The target is a ribosomal protein eL8/eL30/eS12/Gadd45 domain-containing protein from Facklamia.

Target sequence: MITKQKALNMLGLAQRASFLVSGDEQVEKSIKAGKVQLIVLAHDLSQNTQDRYERFAKQHHIELDQSFSREEISQALGKSRAICGLLNQGMAEKFLSYTIGEDDQMK

Starting nanobody, numbered sequentially rather than by an antibody scheme: QVQLQESGGGLVQPGGSLRLSCAASGSISDFRSLGWYRQAPGKQRELVAAITGFGVTKYADSVKGRFTISRDNAKNTVYLQMNSLKPEDTAVYYCTAESYSSRERYWGQGTQVTVSS

Predicted starting complex, target first:
């Protein structure tokens, strides 16, 4: 609740600081360039899309977070987005510290 | 379906140590996070520690510096090393795992830890 909002606020901060890429094309390009530290993927996408990114993240050894809906991610970034990537390791670790181990909502 | 089985609980004196283990029926590398929760009688279940697939950890403030979570992917096991135990740590400890894609959380049946003279 409050912790989830802190994670979403970090997406906006990372975007303004140029430590975030968003959208399928830019995220995939940045993953291949070795720049992405964490993938944030909406949990309300098709299973095929989720499976593809799960395999891609595993292949490139990148953490994946699916704590948020497309609407929540889009509101945090101020544009329609279902996926983004954090480019800074410290921000990625802080984001995960807000989302892992939370028991206030079933996933 | 994933099954989680805790072990290593018991009675220990204040200041003592215990190591909890949680064996999973499948590969633990398939989970976004693994962790431990605890529940004392009459209290709400609370997070103790969690660890991601790539080693990012989170601890409750009350256990920082005393407890260490770790994982062994080859043994499909997650551990909680509990040092400097206090009576306040008395609780049933539950292993938990969170799936990447299904957003489901799985729970073990729990193991009792009692810290008492």
């Amino acid at each position: 609740m409050i912790t989830k909002q802190k994670a979403l606020n970090m997406l906006g901060l990372a975007q303004r600081a140029s430590f975030l890429v968003s959208g399928d094309e830019q995220v995939e390009k940045s993953i291949k360039a070795g720049k992405v530290q964490l993938i944030v993927l909406a949990h309300d996408l098709s299973q095929n899309t989720q499976d593809r990114y799960e395999r891609f993240a595993k292949q490139h050894h990148i953490e994946l977070d699916q704590s948020f809906s497309r609407e929540e991610i889009s509101q945090a970034l101020g544009k329609s987005r279902a996926i983004c990537g954090l480019l800074n390791q410290g921000m990625a670790e802080k984001f995960l510290s807000y989302t892992i181990g939370e028991d206030d909502q079933m996933k | 379906q994933v099954q989680l089985q805790e072990s290593g609980g018991g009675l220990v004196q204040p200041g003592g140590s215990l190591r909890l283990s949680c064996a999973a029926s499948g590969s633990i590398s398939d989970f976004r996070s693994l962790g431990w929760y605890r529940q004392a009688p009459g209290k709400q279940r609370e997070l103790v520690a969690a660890i991601t697939g790539f080693g990012v950890t989170k601890y409750a403030d009350s256990v920082k510096g005393r407890f260490t979570i770790s994982r062994d992917n080859a043994k499909n096991t997650v551990y909680l090393q509990m040092n400097s135990l206090k009576p306040e740590d008395t609780a049933v400890y539950y292993c938990t795992a969170e799936s990447y894609s299904s957003r489901e959380r799985y729970w073990g049946q729990g193991t009792q830890v009692t810290v008492s003279s």

All structures and binding outcomes described here are computational estimates, and none has been measured.

## Variant 1: Charges in CDR1 and CDR3

With D30->H, R32->H, E98->D and R103->E, the binder scores below the starting design, which remains the reference, the best design so far. Binder R32 originally forms a salt bridge with target D65, hydrogen-bonds to target T99 and rests against target I100, while the other three residues only graze the surface. The variant cannot be placed reliably, and no single swap can be blamed.

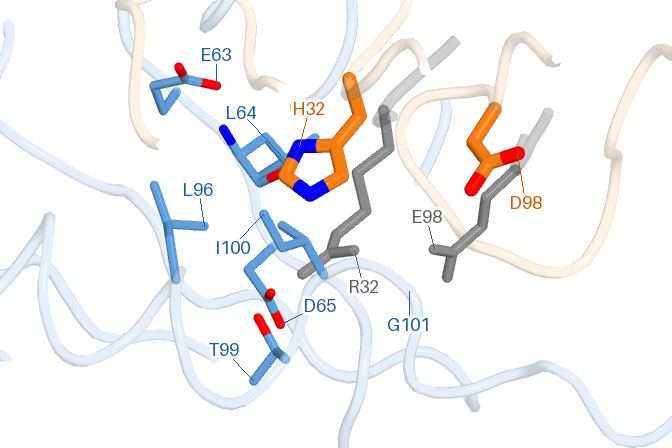
R32->H and E98->D near target D65, T99, I100 and G101, with old side chains gray, new ones orange and target residues blue. Throughout, dashed lines are the polar contacts of just the one model drawn; some don't hold up in repeat predictions, and the text doesn't count them.

## Variant 2: Lysine at 53

G53->K increases predicted affinity and becomes part of the reference. The CDR2 glycine brushes target E63, and the lysine lightly touches both target E63 and target K58. A positive charge near the glutamate may help, but such faint contacts do not establish a cause.

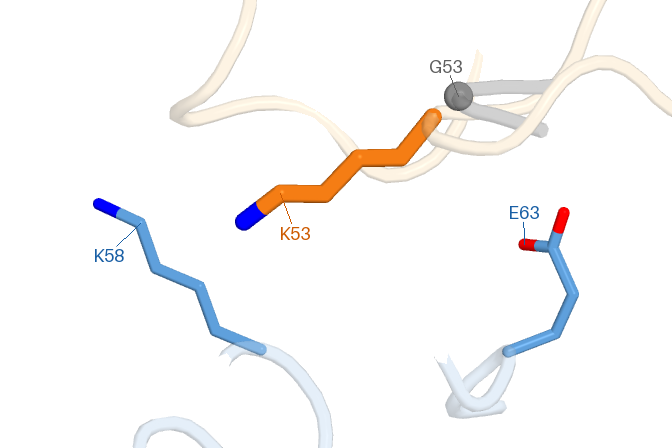
G53->K beside target K58 and E63.

## Variant 3: Aspartate at 54

F54->D makes the binder far less likely to bind, by the model, and is dropped. The CDR2 phenylalanine lies against target H61, I62 and E63, and its backbone hydrogen-bonds to that glutamate. With aspartate, no dependable binding arrangement emerges. A short, charged side chain probably cannot replace the ring's broad contact surface, and it may repel target E63.

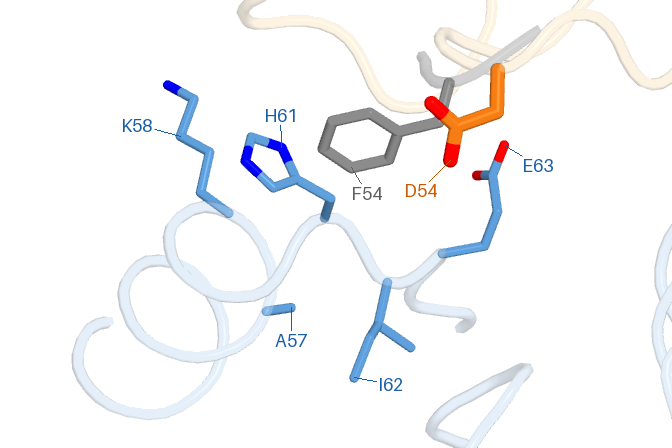
F54->D with target H61, I62 and E63.

## Variant 4: Polar swaps in all three loops

Together, S29->D, D30->Q, T52->S and S101->T score above the reference, and all four are carried forward. Binder S52 keeps the threonine's hydrogen bond to target E63 and its contact with target I100. Binder positions 29 and 30 make no lasting contact before or after, and position 101 only skims the target. Elsewhere, the binder's framework Y37 gains a hydrogen bond to the backbone of target D103. The gain cannot be assigned to any one swap.

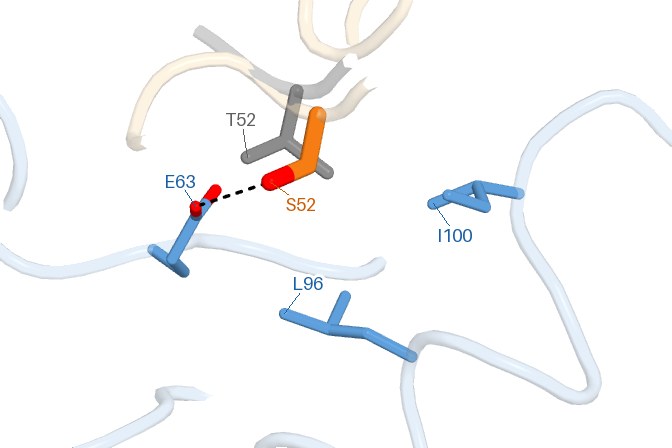
T52->S with target E63, L96 and I100.

## Variant 5: Phenylalanine at 52

Predicted affinity decreases sharply with S52->F, so serine stays. The serine hydrogen-bonds to target E63 while touching target I100, whereas the variant has no trustworthy placement. Phenylalanine lacks the hydroxyl and is probably too bulky for the space between those residues.

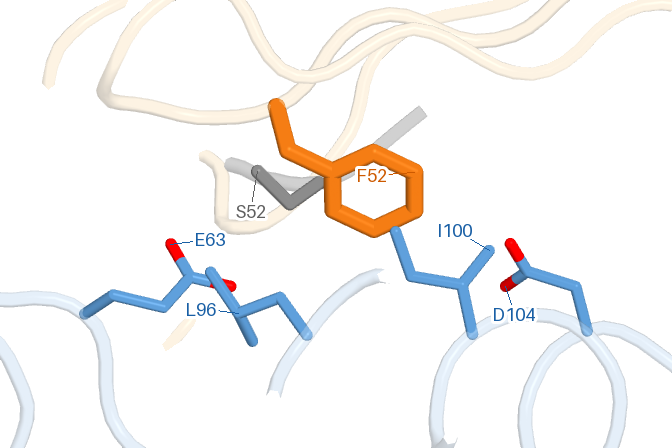
S52->F near target E63, L96 and I100.

## Variant 6: Positions 33 and 100

S33->A with Y100->R scores about level with the reference, and neither is kept. Alanine touches target I100 as serine does. In CDR3, the tyrosine leans on target E54 and L64, while arginine gives up the leucine and forms a salt bridge with the glutamate. Binder E98 gains a hydrogen bond to the target backbone and binder Y37 loses one, so the changes may roughly cancel.

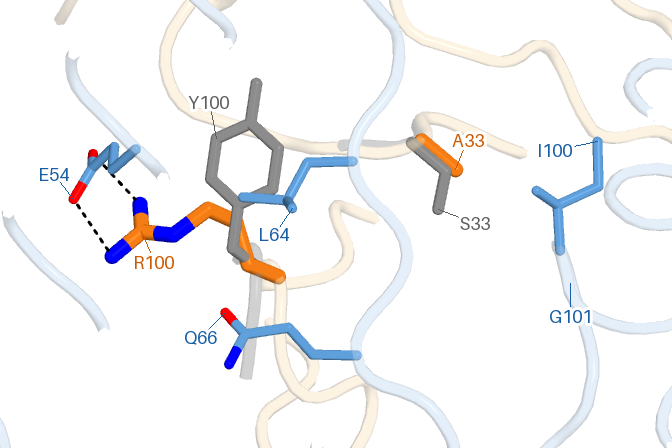
Y100->R and S33->A with target E54, L64 and I100.

## Variant 7: Positions 32, 52, 58 and 100

The combination of R32->Y, S52->L, K58->P and Y100->L scores far below the reference and is discarded. The binder shifts on the target. Its position 32 loses the salt bridge to target D65, position 52 loses the hydrogen bond to target E63, and position 100 loses steady contact altogether. Proline at 58 reproduces neither the lysine's hydrogen bonds to the backbone of target S97 and I100 nor its salt bridge with target E102. The new contacts seem not to compensate for these combined losses.

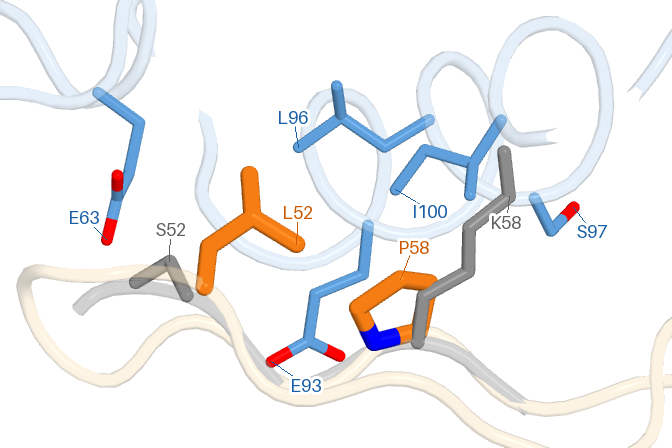
K58->P and S52->L near target E63, L96, S97 and I100, with the old binder laid onto the new pose.

## Variant 8: Positions 32, 54, 56 and 102

R32->K, F54->Y, V56->L and S102->H together decrease predicted affinity, and the reference stands. Binder Y54 and L56 retain their predecessors' partners, and binder H102 adds a hydrogen bond to target Q47. The lysine bonds to target Q66 in place of the arginine's contacts with target D65 and I100, and binder S33 also leaves that isoleucine. Poorer coverage of target I100 may contribute, though no swap is isolated.

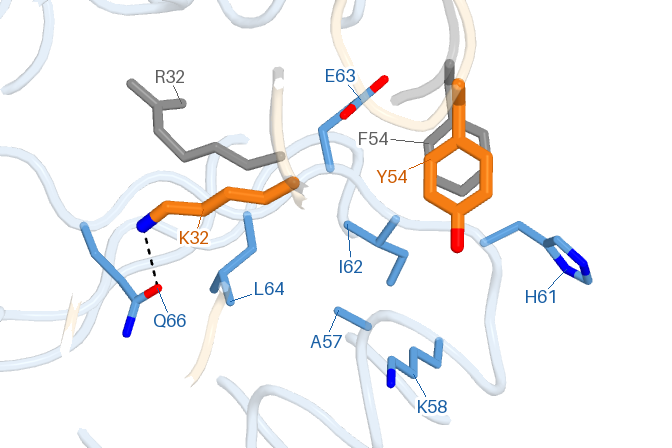
F54->Y and R32->K with target H61, I62, E63 and Q66.

## Variant 9: Aspartate at 56

By the model, V56->D leaves the binder much less likely to bind, and valine is retained. This CDR2 residue sits against target E93 and L96, both in a helix. The aspartate variant finds no reliable fit, plausibly because it puts a negative charge beside a glutamate and a nonpolar leucine.

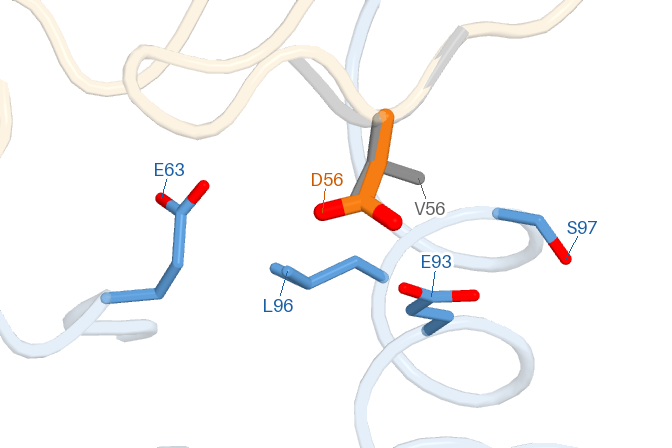
V56->D near target E93 and L96, with the variant laid onto the earlier design's pose.

## Variant 10: Threonine at 99

S99->T leaves predicted affinity essentially unchanged and is not adopted here. Neither side chain at this CDR3 position makes steady contact with the target.

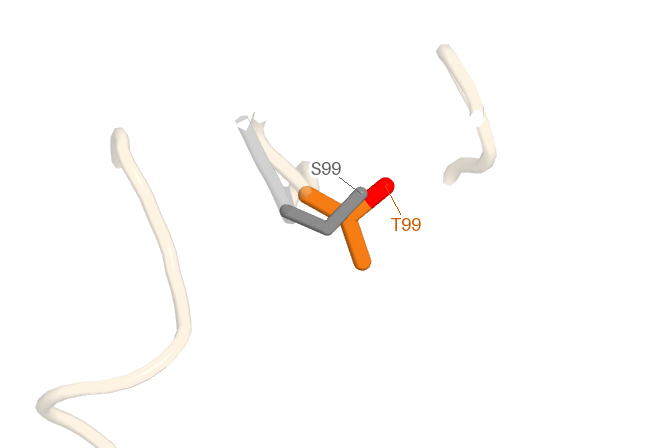
S99->T, with no target residue close enough to be drawn.

## Variant 11: Positions 32, 33, 52 and 101

With R32->K, S33->T, S52->V and T101->Y, the design scores far below the reference and is set aside. Binder Y101 reaches target E54 and K58, but the new lysine loses the salt bridge to target D65, the threonine only grazes target I100, and the valine side chain cannot hydrogen-bond to target E63. Binder Y37 also loses its bonds to the target backbone, and binder E98 approaches the like-charged target D103. Any of these changes could contribute.

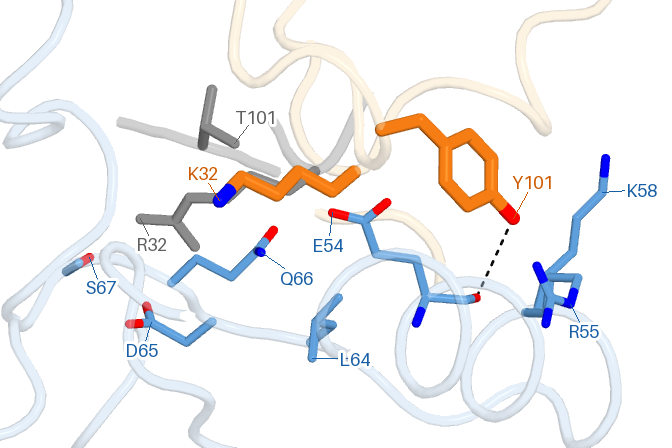
R32->K and T101->Y with target E54, K58, D65 and Q66.

## Variant 12: Positions 32, 51, 52 and 54

R32->L, I51->L, S52->A and F54->Y make binding less likely in the model, and none is retained. Binder L32 trades the salt bridge for contact with target L64 and Q66, and binder A52 lacks the hydroxyl that bonds to target E63. Binder positions 33 and 51 lose touch with target I100. Binder Y54 additionally reaches target A57, and the CDR2 backbone gains hydrogen bonds to target E63, but these gains appear insufficient.

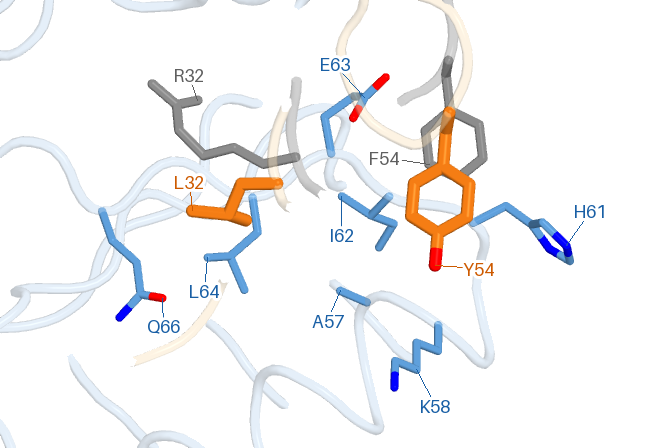
F54->Y and R32->L with target A57, H61, E63 and L64.

## Variant 13: Positions 53, 56, 100 and 102

Predicted affinity decreases greatly with K53->G, V56->A, Y100->R and S102->W, leaving the reference in place. The first swap undoes an earlier gain. Alanine no longer reaches target E93 and L96, and arginine merely brushes target E54 and Q66, with no salt bridge this time. Tryptophan finds target Q47, which apparently does not offset the combined losses.

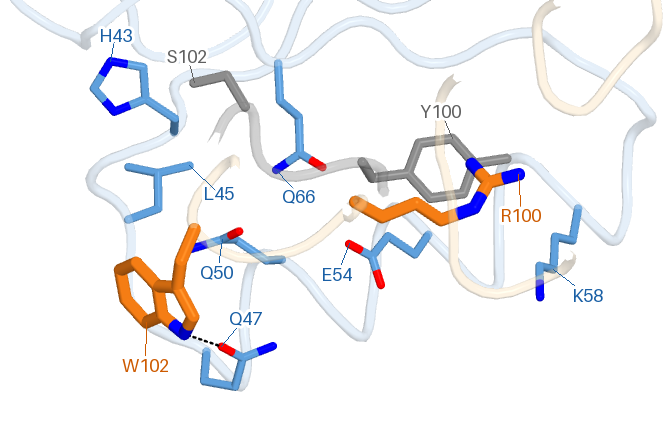
Y100->R and S102->W with target Q47, E54 and Q66.

## Variant 14: Valine at 50

A50->V alone scores far below the reference and is rejected. Both side chains touch target I100, but surrounding contacts change. Binder L47 leaves target G101, binder K58 no longer rests on target S97, and binder Y37 loses its bond to the backbone of target D103. Although binder K53 gains a backbone bond to target E63, the extra methyl groups probably crowd a close fit.

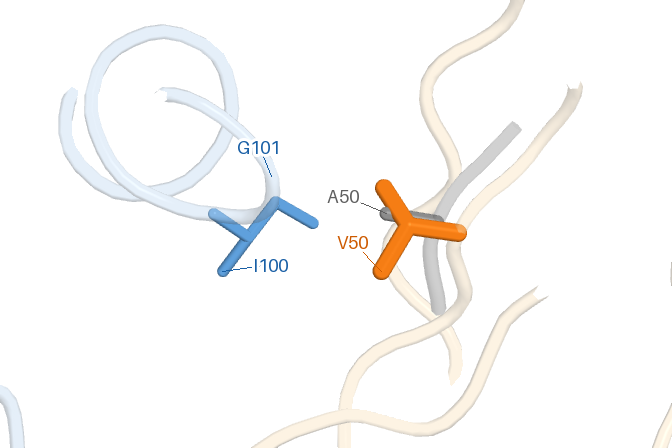
A50->V beside target I100 and G101.

## Variant 15: Leucine at 32

With R32->L alone, the binder is about as likely to bind, by the model, and arginine stays. Leucine abandons target D65 and I100 and settles against target L64. The salt bridge therefore seems replaceable, which cautions against blaming its loss alone for the earlier declines.

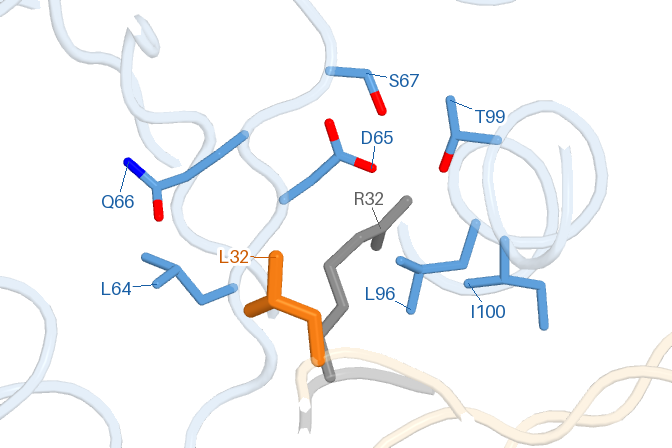
R32->L with target L64, D65 and I100.

## Variant 16: Positions 31 and 102

F31->Y with S102->G increases predicted affinity, giving a new reference. Neither aromatic residue holds a target contact, and the glycine makes only a faint new one with target E102. Elsewhere, binder R32 nestles against target D65 and T99 and binder K53 gains a backbone bond to target E63, while binder Y37 and S52 lose contacts with target D103 and I100, respectively. An indirect adjustment of the loops is plausible, though it could stem from either swap.

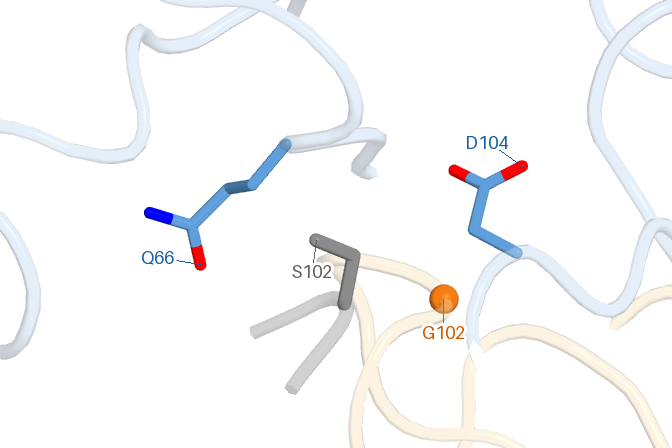
S102->G with target Q66 and D104.

## Variant 17: Leucine at 28

I28->L scores on a par with the reference and is not carried forward. Neither isomer at this CDR1 position engages the target. A salt bridge appears between binder D29 and target K58 without a clear benefit.

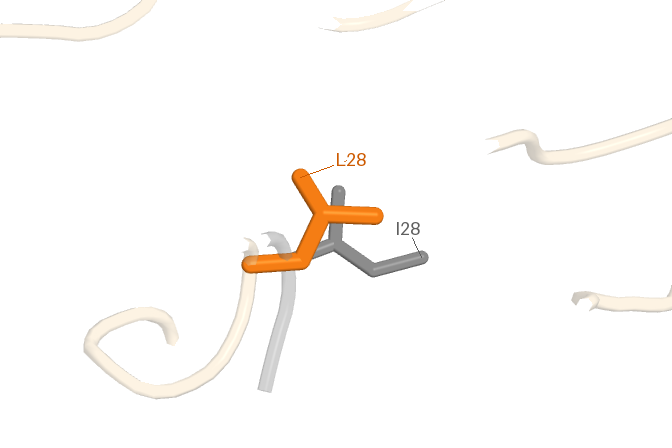
I28->L, with no target residue near enough to be shown.

## Variant 18: Leucine at 55

G55->L decreases predicted affinity, so glycine remains. Both residues only skim target E63, but binder K53 loses its backbone hydrogen bond to that glutamate. Glycine may allow a CDR2 turn that leucine adopts less easily.

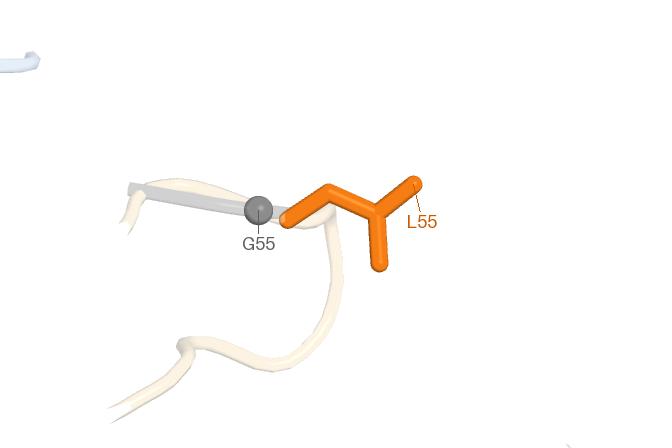
G55->L, with no target residue close enough to appear.

## Variant 19: Position 99 again

S99->T, now made alongside binder Y31 and G102, scores above the reference and is kept. The position still has no steady target contact. Binder D29 gains a salt bridge with target K58, but the same bridge brings no clear gain in variant 17, so contacts do not fully explain the result. The contrast with variant 10 suggests that the swap's effect may depend on the surrounding sequence.

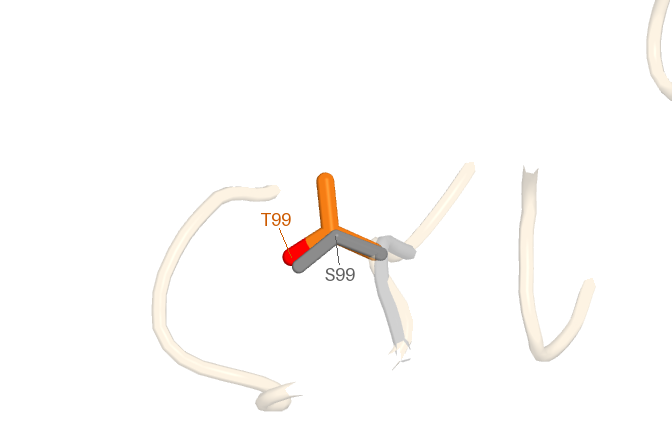
S99->T, with no target residue within drawing range.

## What the predictions favor

Variant 19 is the best design overall, scoring far above the start with a confidently predicted interface. It carries S29->D, D30->Q, F31->Y, T52->S, G53->K, S99->T, S101->T and S102->G.

Final sequence: QVQLQESGGGLVQPGGSLRLSCAASGSIDQYRSLGWYRQAPGKQRELVAAISKFGVTKYADSVKGRFTISRDNAKNTVYLQMNSLKPEDTAVYYCTAETYTGRERYWGQGTQVTVSS

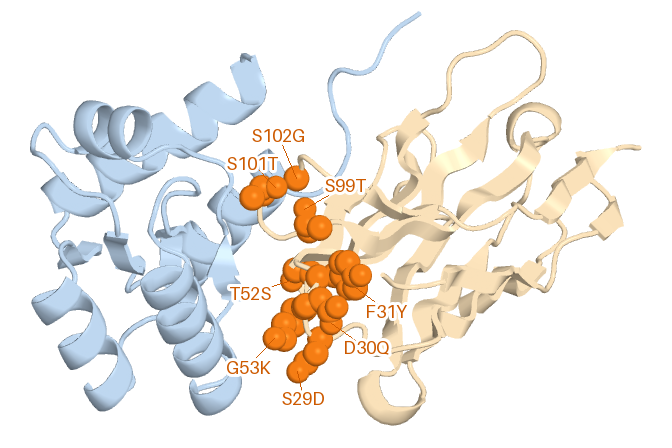
The whole final complex, with the target pale blue, the binder pale orange and side chains that differ from the start as orange spheres.

The predictions favor a binder whose CDR2 fits closely against target H61 to E63, E93, L96 and I100. On the binder, this means a small alanine at 50, a small hydroxyl-bearing residue at 52, an aromatic ring at 54, glycine at 55 and a nonpolar residue such as valine at 56. Lysine is preferred to glycine at 53. In the final model, binder K58, Y37 and E98 hydrogen-bond to the target backbone between S97 and E102.

The binder's other loops appear more tolerant. Position 32 accepts arginine paired with target D65 or leucine against target L64, and position 100 can meet target E54 with tyrosine or, in one combination, arginine. Several gains accompany modest swaps with little direct contact, so such positions deserve testing in more than one background.

The predictions most clearly disfavor aspartate at binder 54 or 56 and added bulk at 50 or 52, with a smaller penalty for leucine at 55. New contacts at the rim do not rescue the variants that also lose central ones.